Minibinder edits against a DUF5130 family protein from Actinospica

The binder covered an exposed strand edge on its target, a DUF5130 family protein from Actinospica, along with the neighbouring helix, whose face was rich in alanine and charged at one end. The starting design was a 67-residue minibinder. Its third strand paired with the target's strand through backbone hydrogen bonds, while its helix and first strand lay against the target's helix.

Target sequence: MAPGEATVIESAQIQRAIKIAEKRTGLNWSVFVGDLGAEPRAEALARHGALGPAAAESVLLAVDPAKHRLEIVTGSRARKRLDDRSCALAAASMAGTFAVRDLDGGIARGILALVEHVRRG

Starting binder sequence: MLKIKVEIYDDDGELLAKFEFELKLDPNIEKQIERFIDENSEDFRRVRERIKAKGENIQITLEWEID

This is the structural model for those sequences.
């Protein structure tokens, strides 16, 4: 069994943010917090692909707190509504919150910040 | 001082952009980030154009470090 069985931390803040994001954007939002292994970028990409047919409309945030790594993967259709600049801005803002050890709050606020930049069409 | 490295990749693993910057951990950190992003807006425009043409996922990788 791969270590990737680690699930989203049972954080009310994160779950609330995901629910808001899905309702406001119609996109799927997935969060993983845990060990991303020796190749965090590849692991995050694999986890995004494992979402199956919904991956194209999905945004994955994968955080490895021990390695100080954050990966954001935007699916091919999601990225038409959410660009790289907005993702970089949100990622940097989350890093600032992670630096003061507020992981759950940082992720939740990062999701909501991304939502503000999602184009309706 | 918070050091941040941001990289943007396409599905093929090609590095499309790389940014490194330092931020003071103070109440103005959001403004510092916005200024850096604005100062690199041409880089983001070029990345967006390349991504738009490909129709692929993008991946943003961020690493942070506190001095």
């Amino acid at each position: 069994m791969a270590p990737g069985e680690a699930t989203v931390i049972e954080s009310a803040q994160i779950q609330r943010a995901i629910k808001i994001a899905e309702k406001r954007t119609g996109l799927n939002w997935s969060v993983f917090v845990g060990d991303l292994g020796a190749e965090p970028r590849a692991e995050a990409l694999a986890r995004h692909g494992a979402l199956g047919p919904a991956a194209a409309e999905s945004v994955l945030l994968a955080v490895d707190p021990a390695k100080h790594r954050l990966e954001i993967v935007t699916g091919s259709r999601a990225r038409k509504r959410l660009d790289d600049r907005s993702c970089a801005l949100a990622a940097a803002s989350m890093a600032g919150t992670f630096a003061v050890r507020d992981l759950d709050g940082g992720i939740a606020r990062g999701i909501l910040a991304l939502v503000e930049h999602v184009r309706r069409g | 001082m918070l050091k941040i490295k941001v990289e943007i990749y396409d599905d093929d693993g090609e590095l499309l952009a790389k940014f490194e910057f330092e931020l003071k951990l103070d109440p103005n950190i959001e403004k510092q980030i916005e200024r850096f992003i604005d100062e690199n807006s041409e880089d983001f425009r070029r990345v967006r154009e390349r991504i738009k043409a490909k129709g692929e996922n993008i991946q943003i990788t961020l690493e942070w470090e506190i001095d």

All structures and outcomes described here were predicted by a structural model and, however plausible, were not verified by experiment. Each mutant was compared with its parent, the best design up to that point.

Mutant 1. The edit was phenylalanine in place of Leu62, a third-strand residue that paired backbones with target Leu70 and rested on target Ala91 and Ala95. The mutant underperformed the starting design in silico. The ring kept the pairing and packed against target Leu70, Ala88, Ala91 and Ala92, but left Ala95, and binder Leu2, Ile4 and Ile8 all lost contacts. The extra bulk probably disturbed the seating of the first strand.

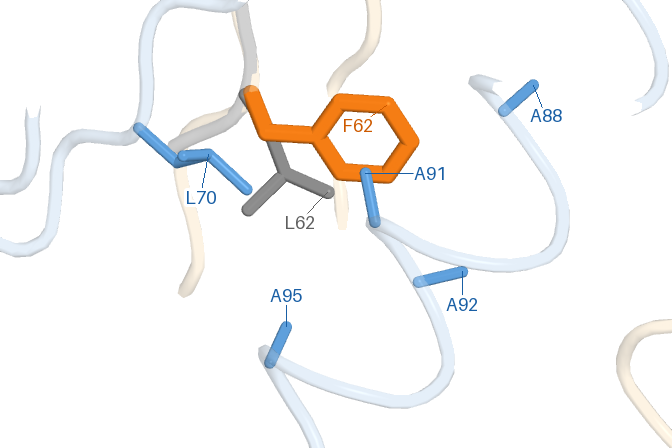
Phenylalanine in place of Leu62 beside target Leu70, Ala91 and Ala95, with the old side chain gray, the new one orange and target residues blue. The close-ups each come from a single predicted structure, whose polar contacts are dashed; the discussion ignores those that don't recur across predictions.

Mutant 2. The first strand received isoleucine in place of Val6, which only grazed target Ala88. This mutant outperformed the starting design in silico and became the parent. Ile6 also just grazed that alanine, and binder Trp64 lost its packing on target Ala95, so the contacts did not explain the gain. The larger side chain may have filled the binder's own core better.

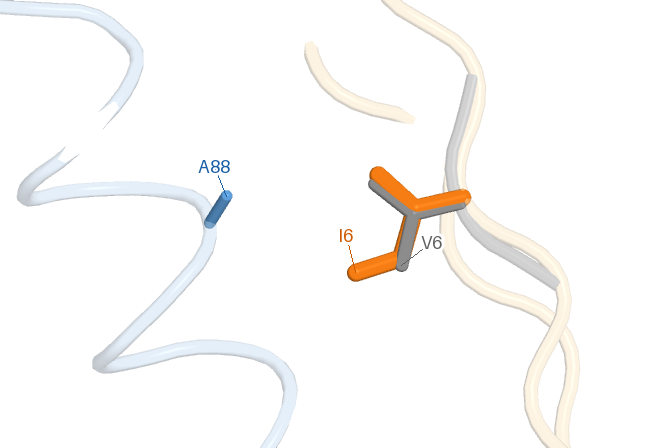
Isoleucine in place of Val6, near target Ala88.

Mutant 3. The third strand took leucine in place of Asn57, leucine in place of Ile58 and tryptophan in place of Leu62. Asn57 had touched target Gly75 and Ser76, Ile58 target Thr74 and Arg79, and Leu62 target Leu70, Ala91 and Ala95. The result was expected to be a far weaker binder. Leu57 gave up a hydrogen bond to target Ser76 and moved onto Val73, Leu58 added target Asp84 and Cys87, and Trp62 added target Ala88 and Ala92. The first strand again lost contacts, suggesting crowding at position 62, though no single edit could be blamed.

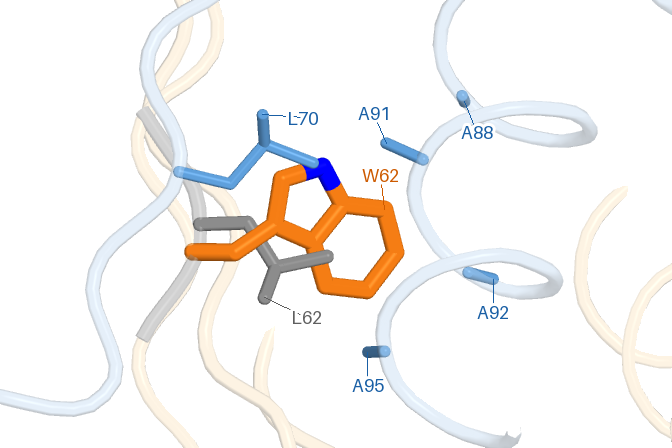
Tryptophan in place of Leu62, among target Leu70, Ala88, Ala91, Ala92 and Ala95.

Mutant 4. The binder's helix carried isoleucine in place of Phe44, whose ring lay across target Asp84, Arg85 and Ala88. In silico, the mutant underperformed by a wide margin. Ile44 made no lasting contact with the target, and binder Ile8 and Ile60 came away from target Asp84. A broad, flat ring probably covered this end of the target's helix better than a shorter, branched side chain could.

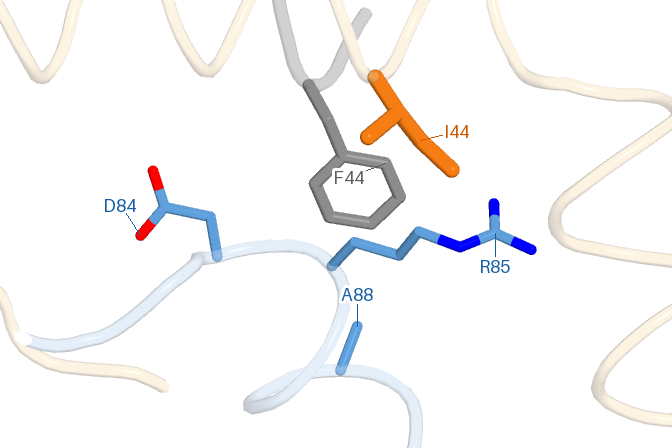
Isoleucine in place of Phe44, with target Asp84, Arg85 and Ala88.

Mutant 5. Alanine stood in place of Leu62, which had packed against target Leu70, Ala91 and Ala95. A weaker binder was expected. Ala62 held on to target Leu70 but reached neither alanine. Taken with the aromatic variants, this suggested that the gap between the target's strand and helix suited a medium-sized hydrophobic side chain.

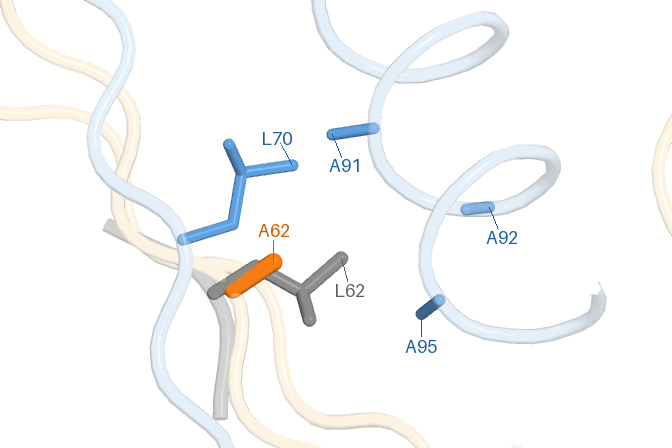
Alanine in place of Leu62, with target Leu70, Ala91 and Ala95.

Mutant 6. The edit was methionine in place of Ile4, a first-strand residue resting on target Ala92 and Ala95. The mutant performed about as well as the parent in silico and was not kept. Met4 touched the same alanines, whose methyl groups apparently accepted either hydrophobic partner.

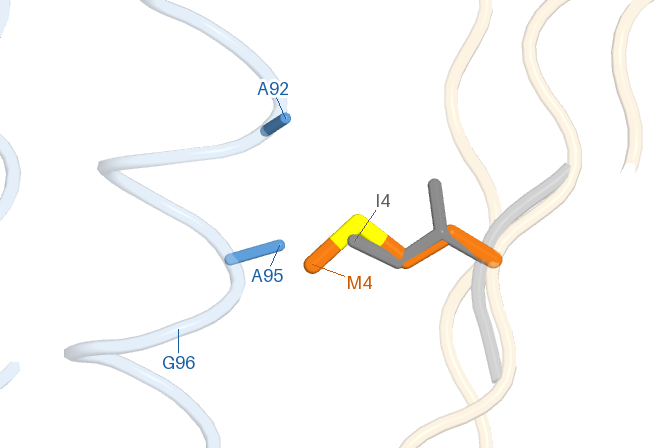
Methionine in place of Ile4, near target Ala92, Ala95 and Gly96.

Mutant 7. At the end of the third strand, aspartate went in place of Ile66, which touched target Ala99. Predicted binding hardly changed, and the parent stayed. Asp66 only brushed the alanine, so this contact near the binder's terminus probably contributed little.

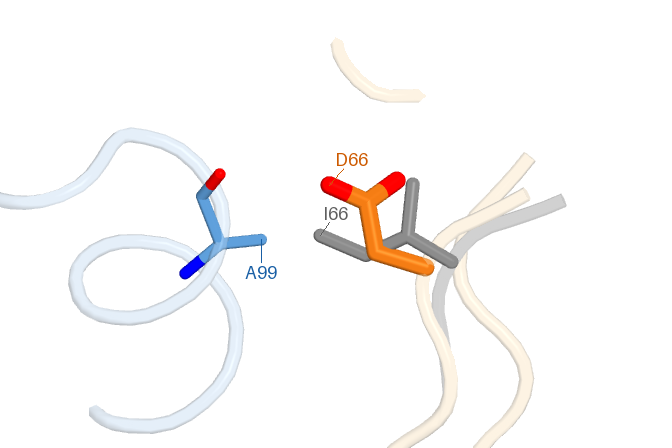
Aspartate in place of Ile66, near target Ala99.

Mutant 8. This mutant had arginine in place of Glu63, a third-strand residue lying against target Arg69. It roughly matched the parent in silico and was not carried forward. Arg63 kept the packing despite bringing like charges together. Surrounding water may have softened the repulsion between these flexible side chains.

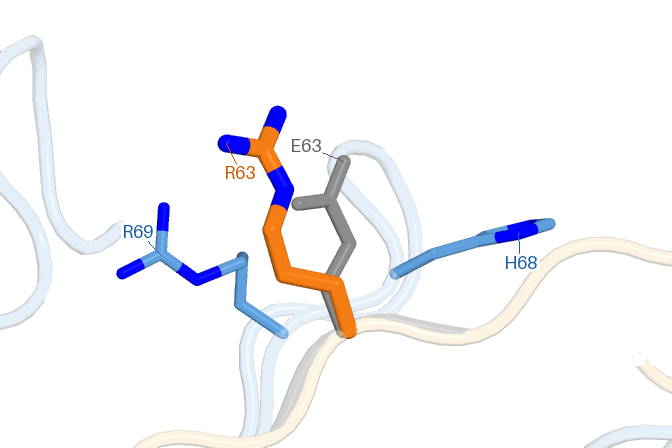
Arginine in place of Glu63, beside target His68 and Arg69.

Mutant 9. The edits were phenylalanine in place of Leu25, isoleucine in place of Gln59 and proline in place of Glu65. Leu25 had reached target Ala99 from a loop. On the third strand, Gln59 had hydrogen-bonded to target Glu71 and the Arg41 backbone, and Glu65 had skimmed target His68. The combination greatly underperformed in silico. Phe25 shifted to target Gly96 and Val100, Ile59 packed against target Arg41, Leu45 and Val73 without the hydrogen bonds, and binder Ile66 left target Ala99. Pro65 still skimmed the histidine, but proline tends to distort strands, so any of the edits could have contributed.

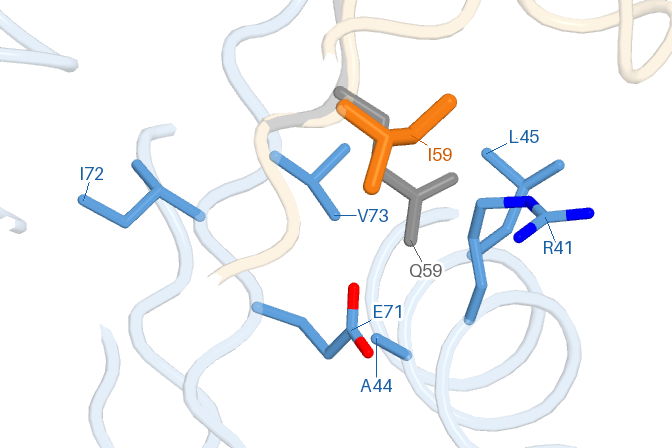
Isoleucine in place of Gln59, with target Arg41, Leu45, Glu71 and Val73.

Mutant 10. A binder loop took glutamine in place of Gly13, which lay just within reach of target Arg41. The mutant was expected to bind much like the parent, which was retained. Gln13 formed a hydrogen bond to the arginine, but at the rim of the interface this probably offered little over bonding to water.

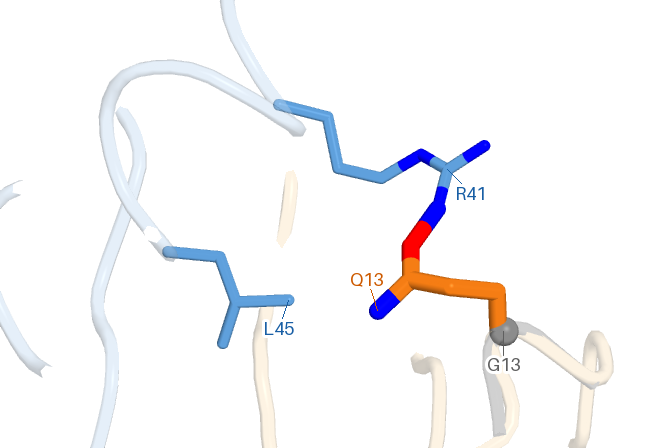
Glutamine in place of Gly13, near target Arg41 and Leu45.

Mutant 11. The edit was alanine in place of Leu25, the loop residue resting on target Ala99. The mutant underperformed in silico. Ala25 had no stable hold on the target, and binder Leu2 and Phe21 lost their contacts with target Ala99 and Ala92, respectively. Leucine seemed to have the shape needed to support a hydrophobic cluster over this end of the target's helix.

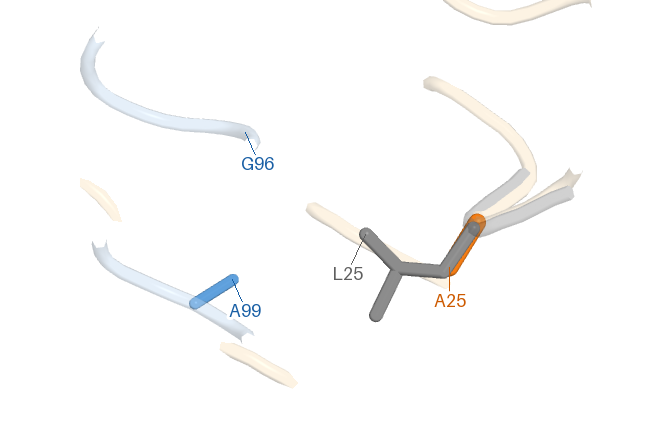
Alanine in place of Leu25, with target Gly96 and Ala99.

Mutant 12. The binder's helix received arginine in place of Ile29, which scarcely met target Gly96. In silico the result was about even, and the parent stayed. Arg29 packed against the glycine, perhaps through the nonpolar part of its side chain, but the added contact appeared to be worth little.

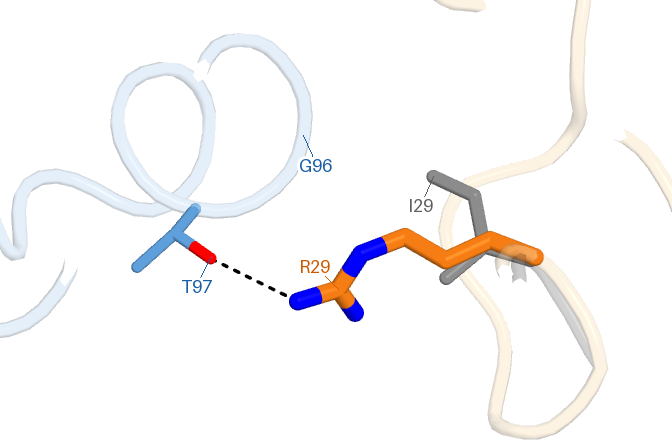
Arginine in place of Ile29, near target Gly96 and Thr97.

Mutant 13. This mutant combined serine in place of Leu2, leucine in place of Phe44 and glutamine in place of Lys54. Leu2 had rested on target Ala99, Phe44 had covered target Asp84, Arg85 and Ala88, and Lys54, in a loop, had brushed target Arg79. It was expected to be a much weaker binder. Ser2 and Leu44 kept only glancing contact with those partners, and Gln54 had none that persisted. Lost hydrophobic packing at both ends of the target's helix was a likely cause, though the edits' shares could not be separated.

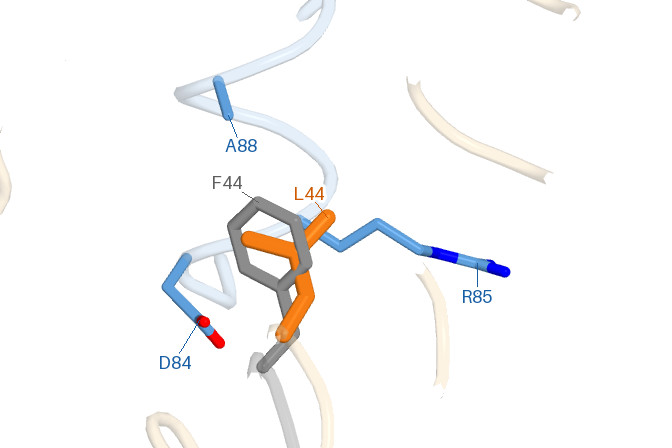
Leucine in place of Phe44, with target Asp84, Arg85 and Ala88.

Mutant 14. The edits were alanine in place of Val47, valine in place of Gly55 and aspartate in place of Glu56. Val47, on the helix, had touched target Asp84, loop residue Gly55 had skimmed target Ser76 and Arg79, and the backbone of Glu56 had hydrogen-bonded to that arginine. Together they underperformed the parent in silico. Val55 and Asp56 kept the old contacts, but Ala47 hardly reached target Asp84, and binder Phe44 lost its packing there too. Thinner packing, or strain from replacing a flexible glycine, may have been responsible.

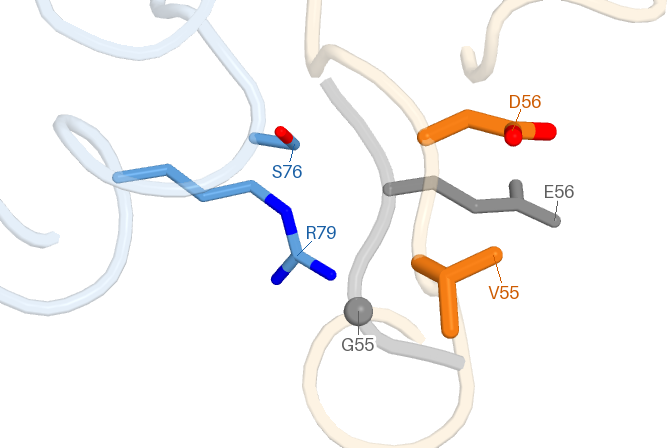
Aspartate in place of Glu56 and valine in place of Gly55, near target Ser76 and Arg79.

Mutant 15. Glutamate went in place of Leu2, the first-strand residue lying on target Ala99. A far weaker binder was expected. Glu2 only skirted target Ala95, Gly96 and Ala99. Binder Ile4 left target Ala92, and binder Glu30 and Trp64 lost side-chain hydrogen bonds to target Ser93 and His68, respectively. This nonpolar patch probably could not repay a polar group for the water it would have to shed.

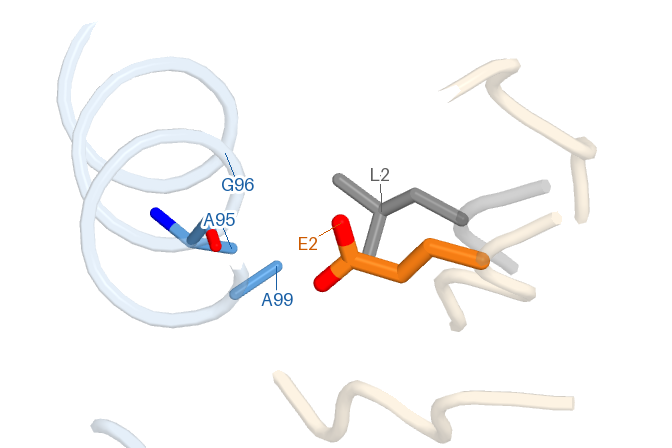
Glutamate in place of Leu2, with target Ala95, Gly96 and Ala99.

Mutant 16. The third strand took asparagine in place of Glu56, valine in place of Ile58 and threonine in place of Ile60. Their backbones had bonded to target Arg79, Thr74 and Ile72, respectively, and Ile60 had also packed against target Asp84, Cys87 and Ala88. The mutant outperformed its parent in silico, and all three edits were carried forward. Asn56 and Val58 preserved the old contacts, Thr60 kept its pairing but packed only on target Cys87, and binder Ile6 settled onto target Ala88. Smaller strand-favoring side chains may have eased the fit, but no edit could be credited alone.

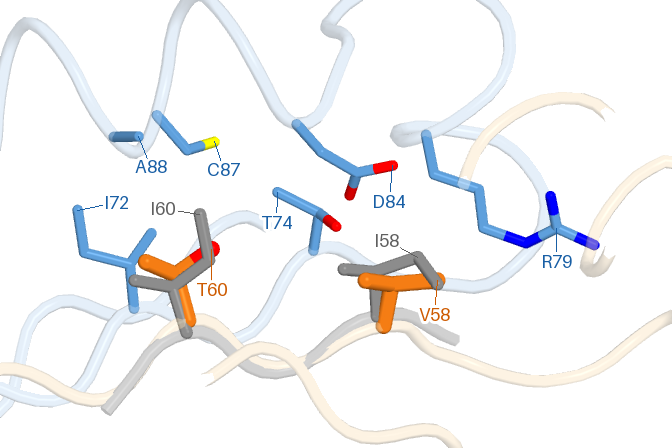
Threonine in place of Ile60 and valine in place of Ile58, with target Ile72, Thr74, Arg79 and Cys87.

Mutant 17. The edit was glutamine in place of Arg48, a helix residue that had formed a salt bridge with target Asp83 in the starting design but only grazed it in the parent. Expected binding was about the same, and the edit was not kept. Gln48 lightly touched target Asp83 and Asp84, suggesting that the positive charge was dispensable in this parent.

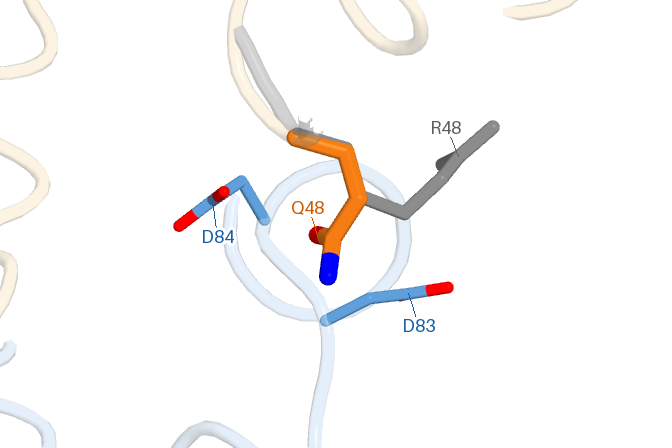
Glutamine in place of Arg48, near target Asp83 and Asp84.

Mutant 18. This mutant carried leucine in place of Ile8, tyrosine in place of Leu25 and isoleucine in place of Phe44. Ile8 had touched target Asp84, Leu25 target Ala99, and Phe44 target Asp84, Arg85 and Ala88. It underperformed heavily in silico. Leu8 drew back from the aspartate, Tyr25 found no steady partner, and Ile44 reached target Asp84 and Arg85 but missed Ala88. Isoleucine at position 44 had been very costly alone in mutant 4, so it probably accounted for at least part of the drop.

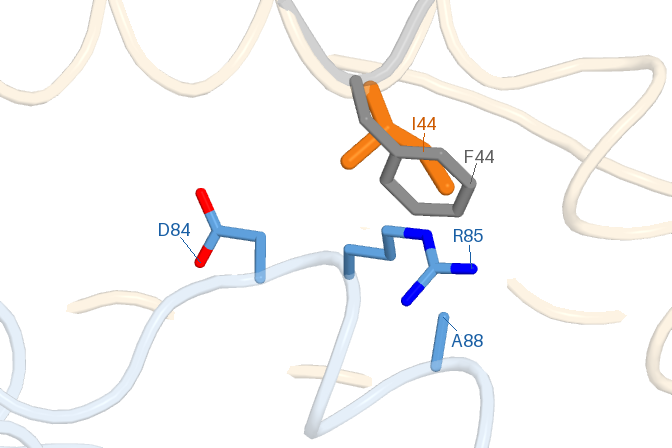
Isoleucine in place of Phe44, beside target Asp84, Arg85 and Ala88.

The best design was mutant 16, which had a confidently predicted interface and was expected to be a stronger binder than the starting design. It carried isoleucine in place of Val6, asparagine in place of Glu56, valine in place of Ile58 and threonine in place of Ile60.

Final binder sequence: MLKIKIEIYDDDGELLAKFEFELKLDPNIEKQIERFIDENSEDFRRVRERIKAKGNNVQTTLEWEID

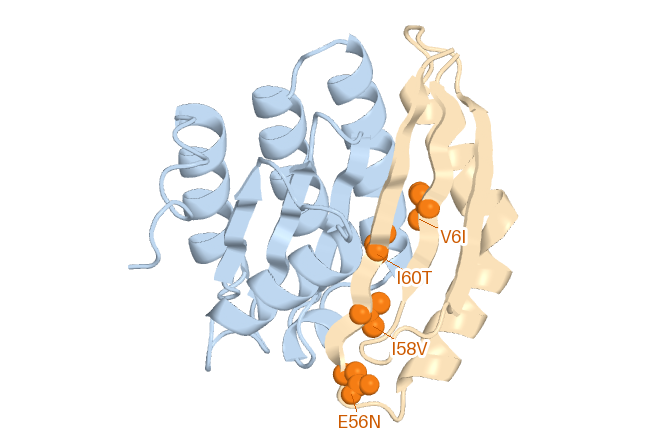
The final complex, with the target pale blue, the binder pale orange and the side chains that differ from the start as orange spheres.

Against this target, the predictions favored a strand paired along the exposed edge, with well-fitted hydrophobic side chains covering the helix beside it. Binder positions 58, 60, 62 and 64 supplied the backbone bonds to target Thr74, Ile72, Leu70 and His68. Compact valine and threonine at 58 and 60 were favored as a set with Asn56, and leucine did better at 62 than alanine or an aromatic ring. Binder Gln59 and Trp64 added side-chain hydrogen bonds, though neither was tested alone.

Over the target's helix, the predictions favored binder Phe44 against target Asp84, Arg85 and Ala88, leucines at binder positions 2 and 25 around target Ala99, and isoleucine over valine at binder position 6. Position 4 accepted isoleucine or methionine, and the polar or charged edits at binder positions 13, 29, 48, 63 and 66 made little difference. The changes to avoid, according to the predictions, were losing the ring at 44, placing a polar or charged side chain at 2, and making 25 or 62 much smaller or bulkier than leucine.